# Mutating a minibinder against oyster cytoglobin-2-like protein

The target is cytoglobin-2-like isoform X1 from Ostreidae, or possibly one domain of it.

Target sequence: MGCDASKSTDVIENEEIESDTFDFTDTQIDTIRSTWPILACDMADIGSKVFLKIFIDEPKLKYAFPSFSDFEENELLKHPPFIDHVTRFMQIIDYLVENLDQQNSDFHQALLMLGAKHATFPGFQVSYFTVFNKALMEVWESAIGEEFIPEVQQCWTQLFAYIMRYIVQGYDLYFSECQDEIIENKT

Starting minibinder sequence: MSEELREFFRRLRKAHPEIEEILEENGGGPIDKEVAEKIADAYEKYLSPFENIDFFPSLYSNPRR

The two are predicted to dock like this:
């Protein structure tokens, strides 16, 4: 009589289910909110680092920002429209951090709409969301420094994965909804 | 999906071909301020202010705050 299989099954099953339907715990929210001020202290600086990293990693994205295409990196840092944009980008993250404990249907629907709108943006590719996510994590690690311990890193990783999941879902739903309407019109 | 989301998609589908036409007339060139403003106008024609939120294409036209 050997009964070791039940122990392994329980561990695997729990982690897969929780990652797909994740709600943030009070501890995770506290971790994000306690480290967020390090980034939000200078939104223009941190936001600039994120976008410049994105332009290095995926130069095609710069073409989606025509006001920036003629500027070198050091010129962008002195260009008010760029600073305004990266600050607004950081303010969107600030809004999401402030509403972590209120992930209701309106919050999720806003992310779906955001994703769907990017599906209509010329030259945009869904893979660009991954470039954004990578740049965010690299800048966060650099800015938070020694306090970016595995627990902190996991909390921010889960937040960005949550955001990305719904943005990508909204992107995909736009094309799926168009397909369903075409089929209905033919019948 | 909700009826609100479906209605948003219907409006977005009206904006989408106008944006494609603007870009076709631009000949595949970079999106300058004039072209970006035409694209922003196309979105504003069909989308409410709350629906017209961007990460990327509206740098000239509409910081929301």
């Amino acid at each position: 009589m050997g009964c070791d299989a039940s122990k392994s099954t329980d561990v695997i099953e729990n982690e897969e289910i929780e990652s797909d339907t994740f709600d943030f715990t009070d501890t995770q929210i506290d971790t994000i909110r306690s480290t967020w001020p390090i980034l939000a202290c200078d939104m223009a600086d941190i936001g600039s680092k994120v976008f410049l990293k994105i332009f290095i990693d995926e130069p095609k994205l710069k073409y989606a920002f025509p006001s920036f295409s003629d500027f070198e990196e050091n010129e962008l840092l002195k260009h008010p429209p760029f600073i305004d944009h990266v600050t607004r980008f950081m303010q969107i993250i600030d809004y999401l951090v402030e509403n972590l404990d209120q992930q209701n249907s309106d919050f999720h629907q806003a992310l779906l709409m955001l994703g769907a709108k990017h599906a209509t943006f010329p030259g945009f590719q869904v893979s660009y969301f991954t470039v954004f996510n990578k740049a965010l994590m690299e800048v966060w690690e650099s800015a938070i420094g020694e306090e970016f311990i595995p627990e902190v890193q996991q909390c921010w990783t889960q937040l960005f994965a949550y955001i990305m999941r719904y943005i990508v879902q909204g992107y995909d739903l736009y094309f799926s909804e168009c397909q369903d309407e075409i089929i209905e019109n033919k019948t | 999906m909700s009826e609100e989301l479906r209605e948003f998609f219907r409006r977005l589908r009206k904006a989408h071909p106008e944006i494609e036409e603007i870009l076709e007339e631009n000949g595949g060139g970079p999106i300058d301020k004039e072209v970006a403003e035409k694209i922003a106008d196309a979105y504003e024609k069909y989308l409410s202010p709350f629906e017209n939120i961007d990460f990327f294409p509206s740098l000239y036209s509409n910081p929301r705050r």

All structures and binding effects here are model predictions, not experimental observations.

## Trial 1: p.Phe55Leu

The p.Phe55Leu variant is predicted to keep the affinity of the starting design, our initial reference. In the binder's third helix, Phe55 lies against target Phe89, Ile92, Leu114 and His118, and its backbone hydrogen-bonds to target His85. Leucine, in a shifted pose, retains only Ile92 and Leu114 of these but reaches target Ile167. A smaller hydrophobic side chain apparently serves this greasy pocket equally well. The reference stays.

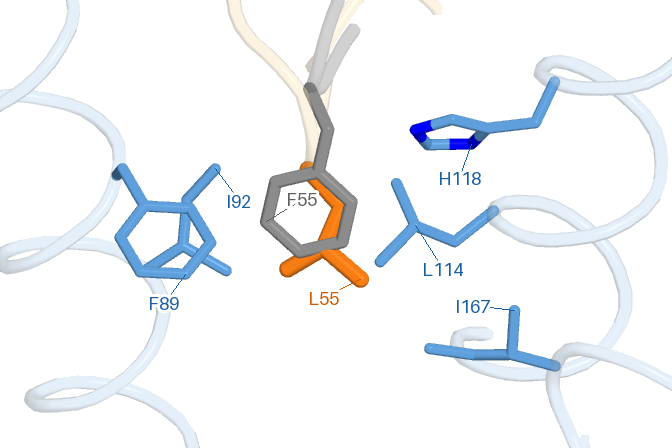
p.Phe55Leu, with the old side chain gray, the new one orange, and target Phe89, Ile92, Leu114, His118 and Ile167 blue. Only one of the repeated predictions is pictured each time, with dashes for its possible hydrogen bonds; only those that persist from model to model count as bonds in the text.

## Trial 2: p.His16Gln

Consider p.His16Gln: predicted affinity is neither raised nor lowered. His16, in the binder's first helix, touches target Thr120 and Tyr174 and hydrogen-bonds to the latter. Glutamine gives up Thr120 but preserves both the packing and the hydrogen bond with Tyr174, suggesting that its amide can stand in for the imidazole. We keep histidine.

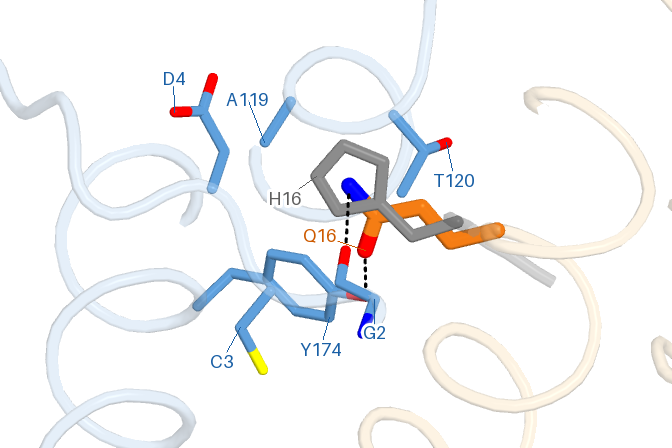
p.His16Gln, with target residues including Ala119, Thr120 and Tyr174.

## Trial 3: p.Tyr43Gln

With p.Tyr43Gln, the binder is expected to hold the target far less firmly. Tyr43, in the binder's second helix, rests against target Lys117 and hydrogen-bonds to target Thr120. The variant cannot be placed reliably, so its contacts are unknown. Glutamine can form hydrogen bonds, but it probably lacks the reach and the flat surface that tyrosine offers the lysine's aliphatic stem. The mutation is dropped.

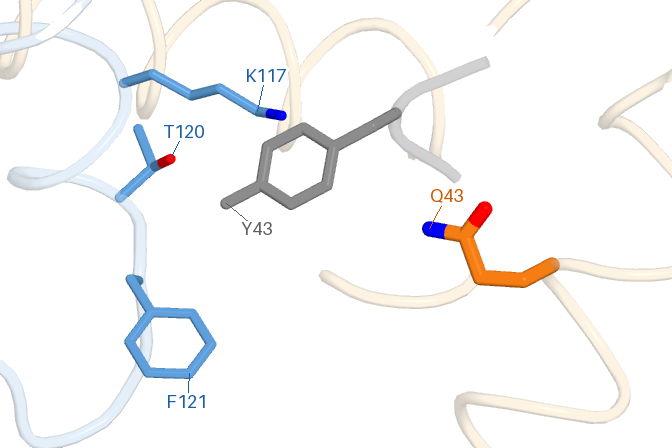
p.Tyr43Gln laid onto the reference pose, with target Lys117, Thr120 and Phe121.

## Trial 4: p.Tyr43Ala

In the model, p.Tyr43Ala greatly destabilizes the complex, again leaving the binder's placement uncertain. A methyl group can neither cover target Lys117 as the ring does nor hydrogen-bond to target Thr120. Because ring and hydroxyl go together, this trial cannot apportion the loss between them. Tyr43 stays.

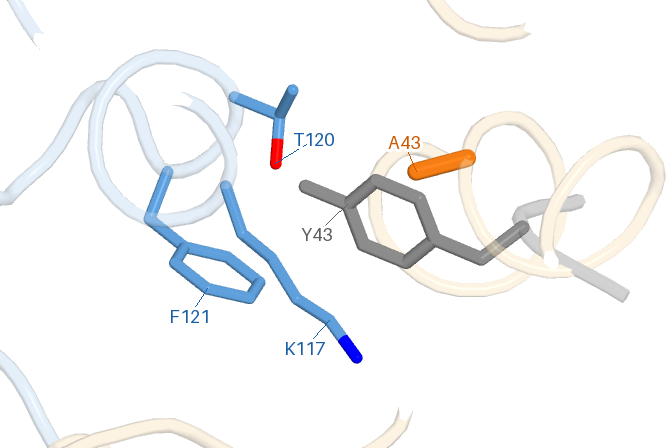
p.Tyr43Ala, with target Lys117, Thr120 and Phe121.

## Trial 5: p.Phe8Tyr

With p.Phe8Tyr in place, predicted binding is weaker than for the reference. Phe8, in the binder's first helix, sits against target Met113, and the variant has no dependable binding geometry to compare with it. The only addition is a hydroxyl, which may be costly to bury beside a nonpolar methionine. Phenylalanine is retained.

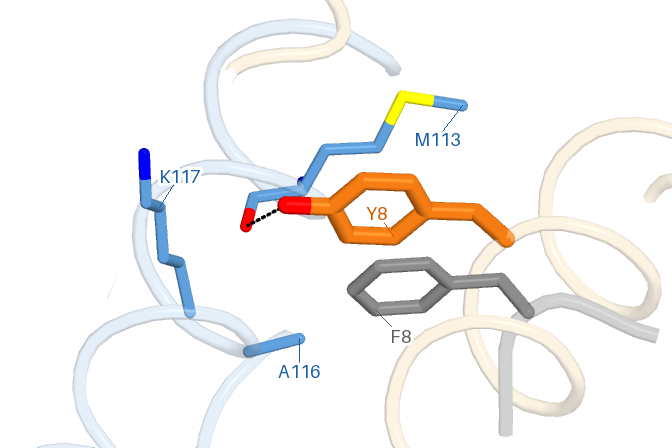
p.Phe8Tyr, with target Met113, Ala116 and Lys117.

## Trial 6: p.Leu47Tyr

When p.Leu47Tyr is applied, the predicted association with the target weakens sharply. Leu47 follows Tyr43 by a turn of the binder's second helix and also leans on target Lys117. The tyrosine variant yields no trustworthy arrangement, so contacts cannot tell us whether its shape or its polarity is responsible. The reference is unchanged.

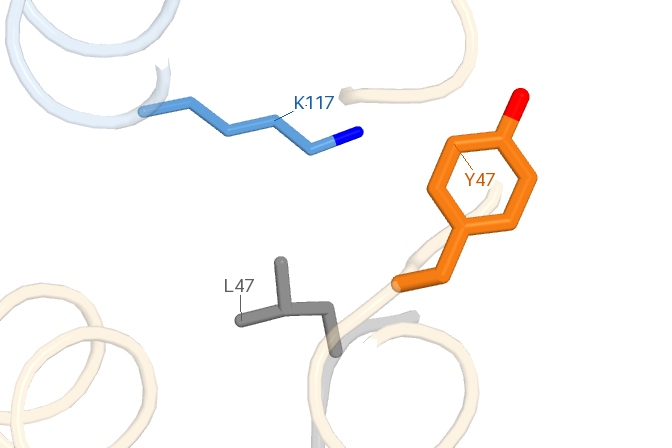
p.Leu47Tyr laid onto the reference pose, with target Lys117.

## Trial 7: p.Leu47Thr

The p.Leu47Thr variant is predicted to lose much of its affinity. Its position on the target is unresolved, including whether it still reaches target Lys117. Threonine is shorter than leucine and less comfortable in a helix. Like tyrosine, it also brings a hydroxyl, so one reading is that this site resists polar groups. We keep leucine.

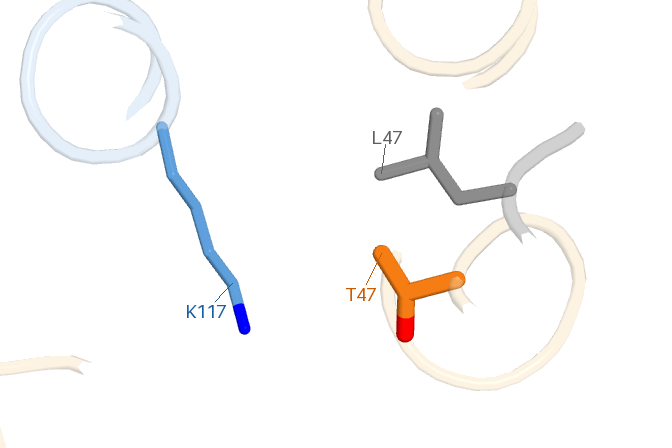
p.Leu47Thr, with target Lys117.

## Trial 8: p.Pro57Met

For p.Pro57Met, computed affinity is greatly lowered relative to the reference. Pro57, in the binder's C-terminal loop, only grazes target Ala64 and Phe121, and the variant settles into no convincing position. Such slight contacts do not explain so large a loss. Methionine may alter how the loop folds, but that is conjecture. Proline stays.

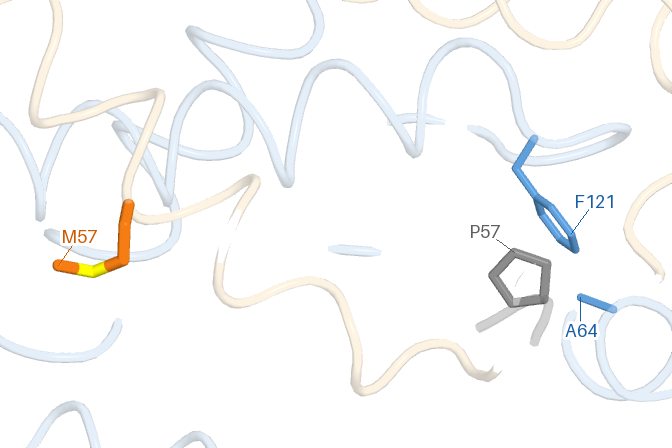
p.Pro57Met laid onto the reference pose, with target Ala64 and Phe121.

## Trial 9: p.Tyr43Phe

With p.Tyr43Phe, the modelled binder holds the target less firmly. The ring still meets target Lys117 and now touches target Phe121, but the hydrogen bond to target Thr120 is gone. In the binder's loop, Ser58 gains contact with Phe121, while Leu59 and Tyr60 leave target Phe68 and Ser67, respectively.

The loss is milder than with glutamine or alanine. I infer that the ring does much of the work and the hydroxyl adds to it. Tyr43 remains.

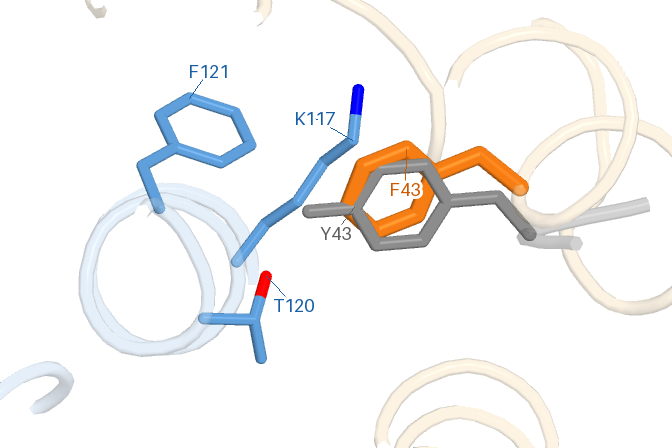
p.Tyr43Phe, with target Lys117, Thr120 and Phe121.

## Trial 10: p.Leu12Val

The computed effect of p.Leu12Val is a severe destabilization of the complex. Leu12 projects from the binder's first helix into a hollow lined by target Ala116, Lys117, Thr120 and Tyr174. No reliable fit emerges for valine. Being shorter and branched next to the backbone, it probably underfills that space, and it favors helices less than leucine does. The mutation is discarded.

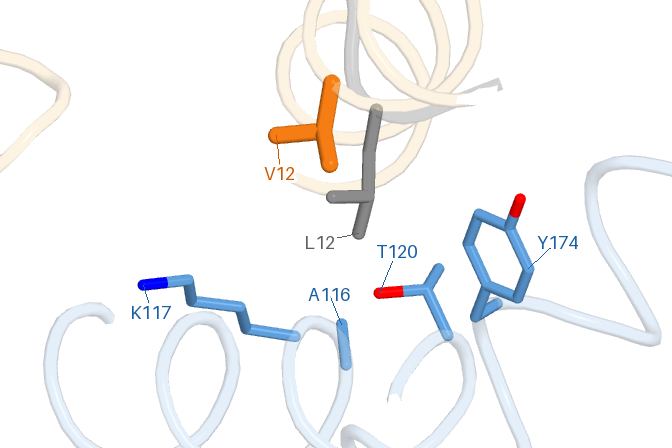
p.Leu12Val laid onto the reference pose, with target Ala116, Lys117, Thr120 and Tyr174.

## Trial 11: p.Pro57Tyr

With p.Pro57Tyr in place, predicted binding is about the same as for the reference. Where proline merely brushes target Phe121, tyrosine makes proper contact. Meanwhile, binder Arg6 loses its salt bridge to target Glu177, and binder Leu59 and Tyr60 each shed some packing.

Proline's rigidity is evidently dispensable here, and aromatic contact may compensate in a way that methionine cannot. With no net gain, the reference stays.

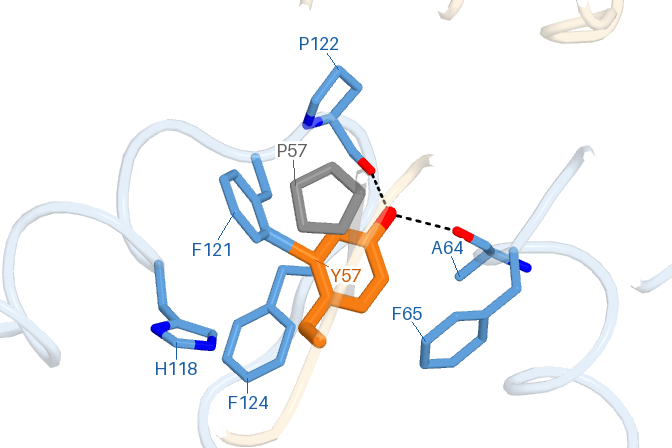
p.Pro57Tyr with the old binder laid onto the new pose, near target residues including Ala64, His118 and Phe121.

## Trial 12: p.Asp32Ile

When p.Asp32Ile is applied, the modelled interaction weakens greatly. Asp32, in the loop before the binder's second helix, has only a glancing contact with target Pro66, and the variant's placement is doubtful. The contacts offer no explanation. Aspartates often cap the start of a helix, which isoleucine cannot do, so the cost may lie within the binder. Asp32 is kept.

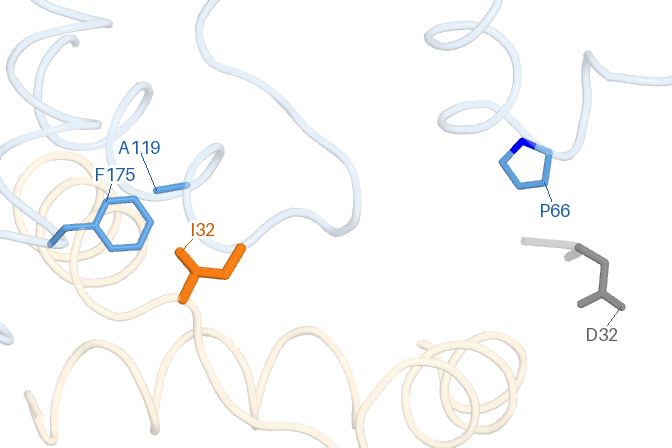
p.Asp32Ile laid onto the reference pose, with target Pro66, Ala119 and Phe175.

## Trial 13: p.Leu47Phe

The p.Leu47Phe variant is expected to match the reference in affinity. Unlike leucine, which touches target Lys117, phenylalanine makes no persistent target contact. The pose shifts, and binder Tyr43 gains contact with target Phe121 and a hydrogen bond to the backbone of target Thr120.

Since phenylalanine is tolerated while tyrosine and threonine are not, nonpolar character probably matters more here than size or the lysine contact. The reference is unchanged.

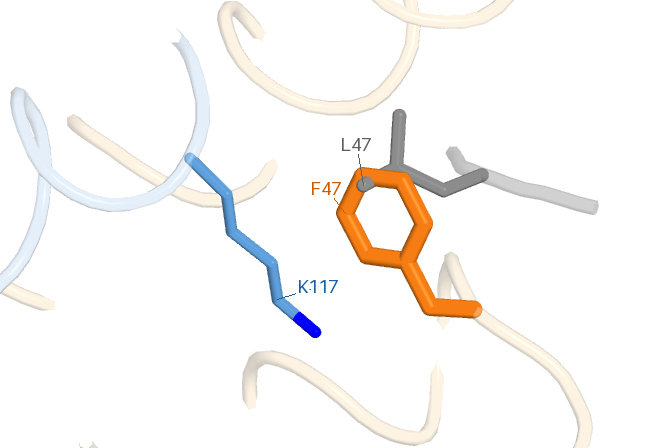
p.Leu47Phe, with target Lys117.

## Trial 14: p.Phe55Trp

Consider p.Phe55Trp: computed affinity stays level. Tryptophan keeps target Ile92 and Leu114, exchanges the contacts with target Phe89 and His118 for Leu96 and Ile163, and loses the backbone hydrogen bond to target His85. Taken with the leucine variant, this suggests that in this arrangement the pocket accepts hydrophobic side chains of quite different sizes. Phe55 stays.

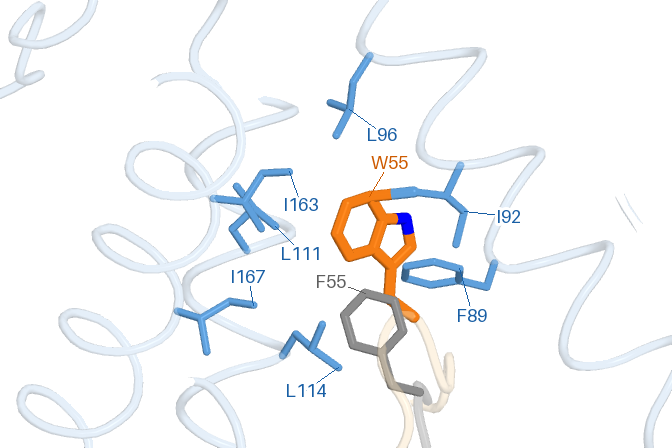
p.Phe55Trp, with target residues including Ile92, Leu96, Leu114 and Ile163.

## Trial 15: p.Asn62Tyr

With p.Asn62Tyr, the binder is predicted to hold the target more firmly. Asn62, in the binder's C-terminal loop, has no lasting target contact, and tyrosine only skims target Phe121, too little to explain the gain.

The larger change is a shift in pose. Binder Ile31 reaches target Pro122, while binder Tyr43 adds contact with Phe121 and a hydrogen bond to the target's Thr120 backbone. Binder Asn52 and Asp54 lose their polar links to target Lys117, and binder Arg6 loses its salt bridge to target Glu177. The Tyr43 gains also appear in neutral trials, so I suspect the benefit comes from the overall repacking. This variant becomes the reference.

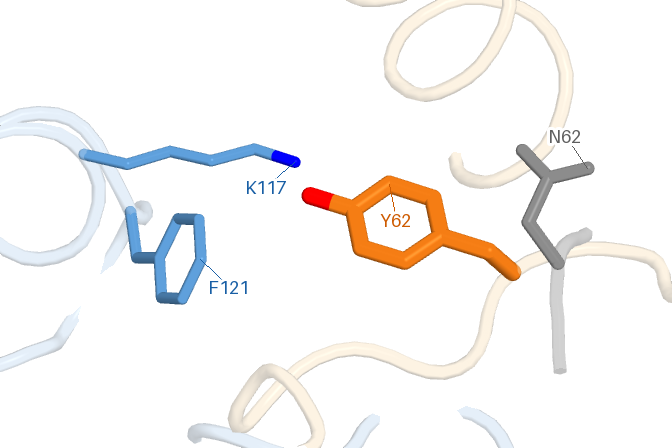
p.Asn62Tyr, with target Lys117 and Phe121.

## Trial 16: p.Phe55Leu with Tyr62 present

On this background, p.Phe55Leu is predicted to destabilize the complex. Binder Phe55 now lies against target Ile92, Tyr95 and Ala110, whereas leucine contacts Ile92 and Leu114. The pose moves again, and although binder Glu4 gains packing against target Gln109, binder Ile31, Phe50 and Phe56 lose target Pro122, Met113 and Leu114, respectively.

The same mutation is neutral in the starting design. Position 55 now has different neighbors, and its ring may help hold the new arrangement in place. The Tyr62 reference keeps Phe55.

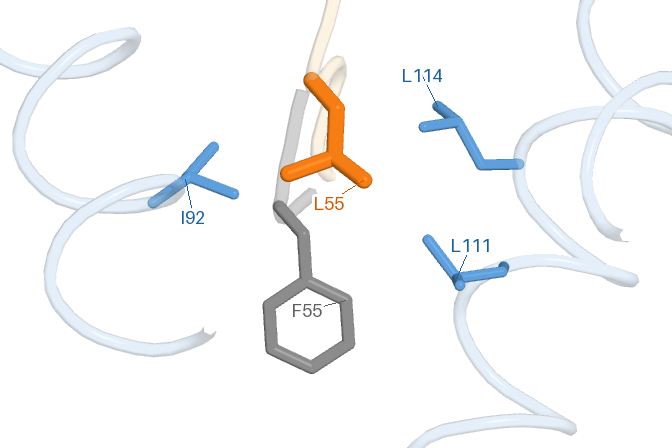
p.Phe55Leu with the old binder laid onto the new pose, near target Ile92, Leu111 and Leu114.

## Trial 17: p.Pro17Lys

With p.Pro17Lys in place, predicted binding is stronger than for the reference. Pro17, in the binder's first helix, makes no sustained target contact. Lysine forms a salt bridge with target Glu181, and binder Arg13, a turn away, gains packing against the same glutamate. A long, positive side chain suits this acidic edge of the target, though removing proline may also help the helix. The mutation is carried forward.

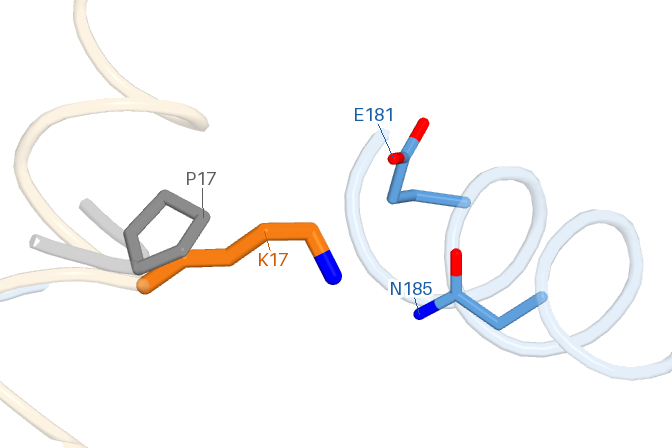
p.Pro17Lys, with target Glu181 and Asn185.

## The final design

The best design combines p.Asn62Tyr and p.Pro17Lys. Its predicted binding is far better than that of the starting design, and its interface is modelled with confidence.

Final sequence: MSEELREFFRRLRKAHKEIEEILEENGGGPIDKEVAEKIADAYEKYLSPFENIDFFPSLYSYPRR

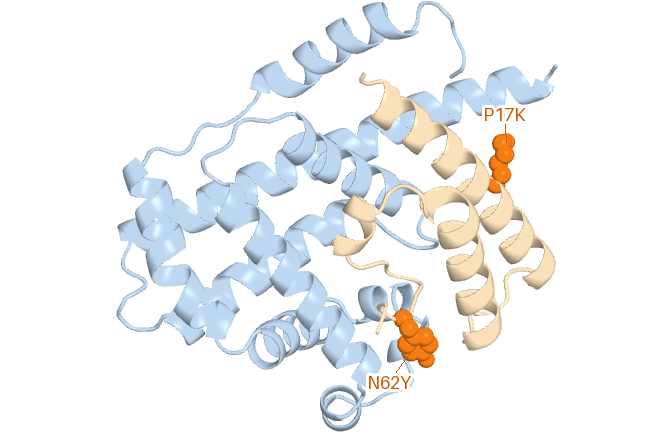
The final complex, with the target pale blue, the binder pale orange, and side chains that differ from the start as orange spheres.

## What this target wants from a binder

The predictions favor a first helix with nonpolar side chains along the target's Met113, Ala116 and Tyr174: phenylalanine at binder position 8, leucine at 12, and the untested Leu5 and Phe9. At 16, histidine or glutamine supplies a hydrogen bond to target Tyr174, and positive charges at 13 and 17 pair with target Glu181. On the second helix, they favor tyrosine at 43, for target Lys117 and Thr120, and leucine or phenylalanine at 47.

The binder's C-terminal segment supplies a further hydrophobic surface, seated differently than at the start. In the final model, Phe55 meets target Tyr95, Phe56 and Pro57 occupy the pocket around target Ile92, and Leu59 and Tyr60 gather around target Phe121. Tyrosine is favored at 62, where it ends up against target Ser67, and with it phenylalanine at 55.

The predictions argue against hydroxyls at 8 and 47, shortening Leu12, removing either the ring or the hydroxyl of Tyr43, and placing isoleucine at 32 or methionine at 57. Most of these preferences come from the starting pose, and position 55 shows that they can change once the binder shifts.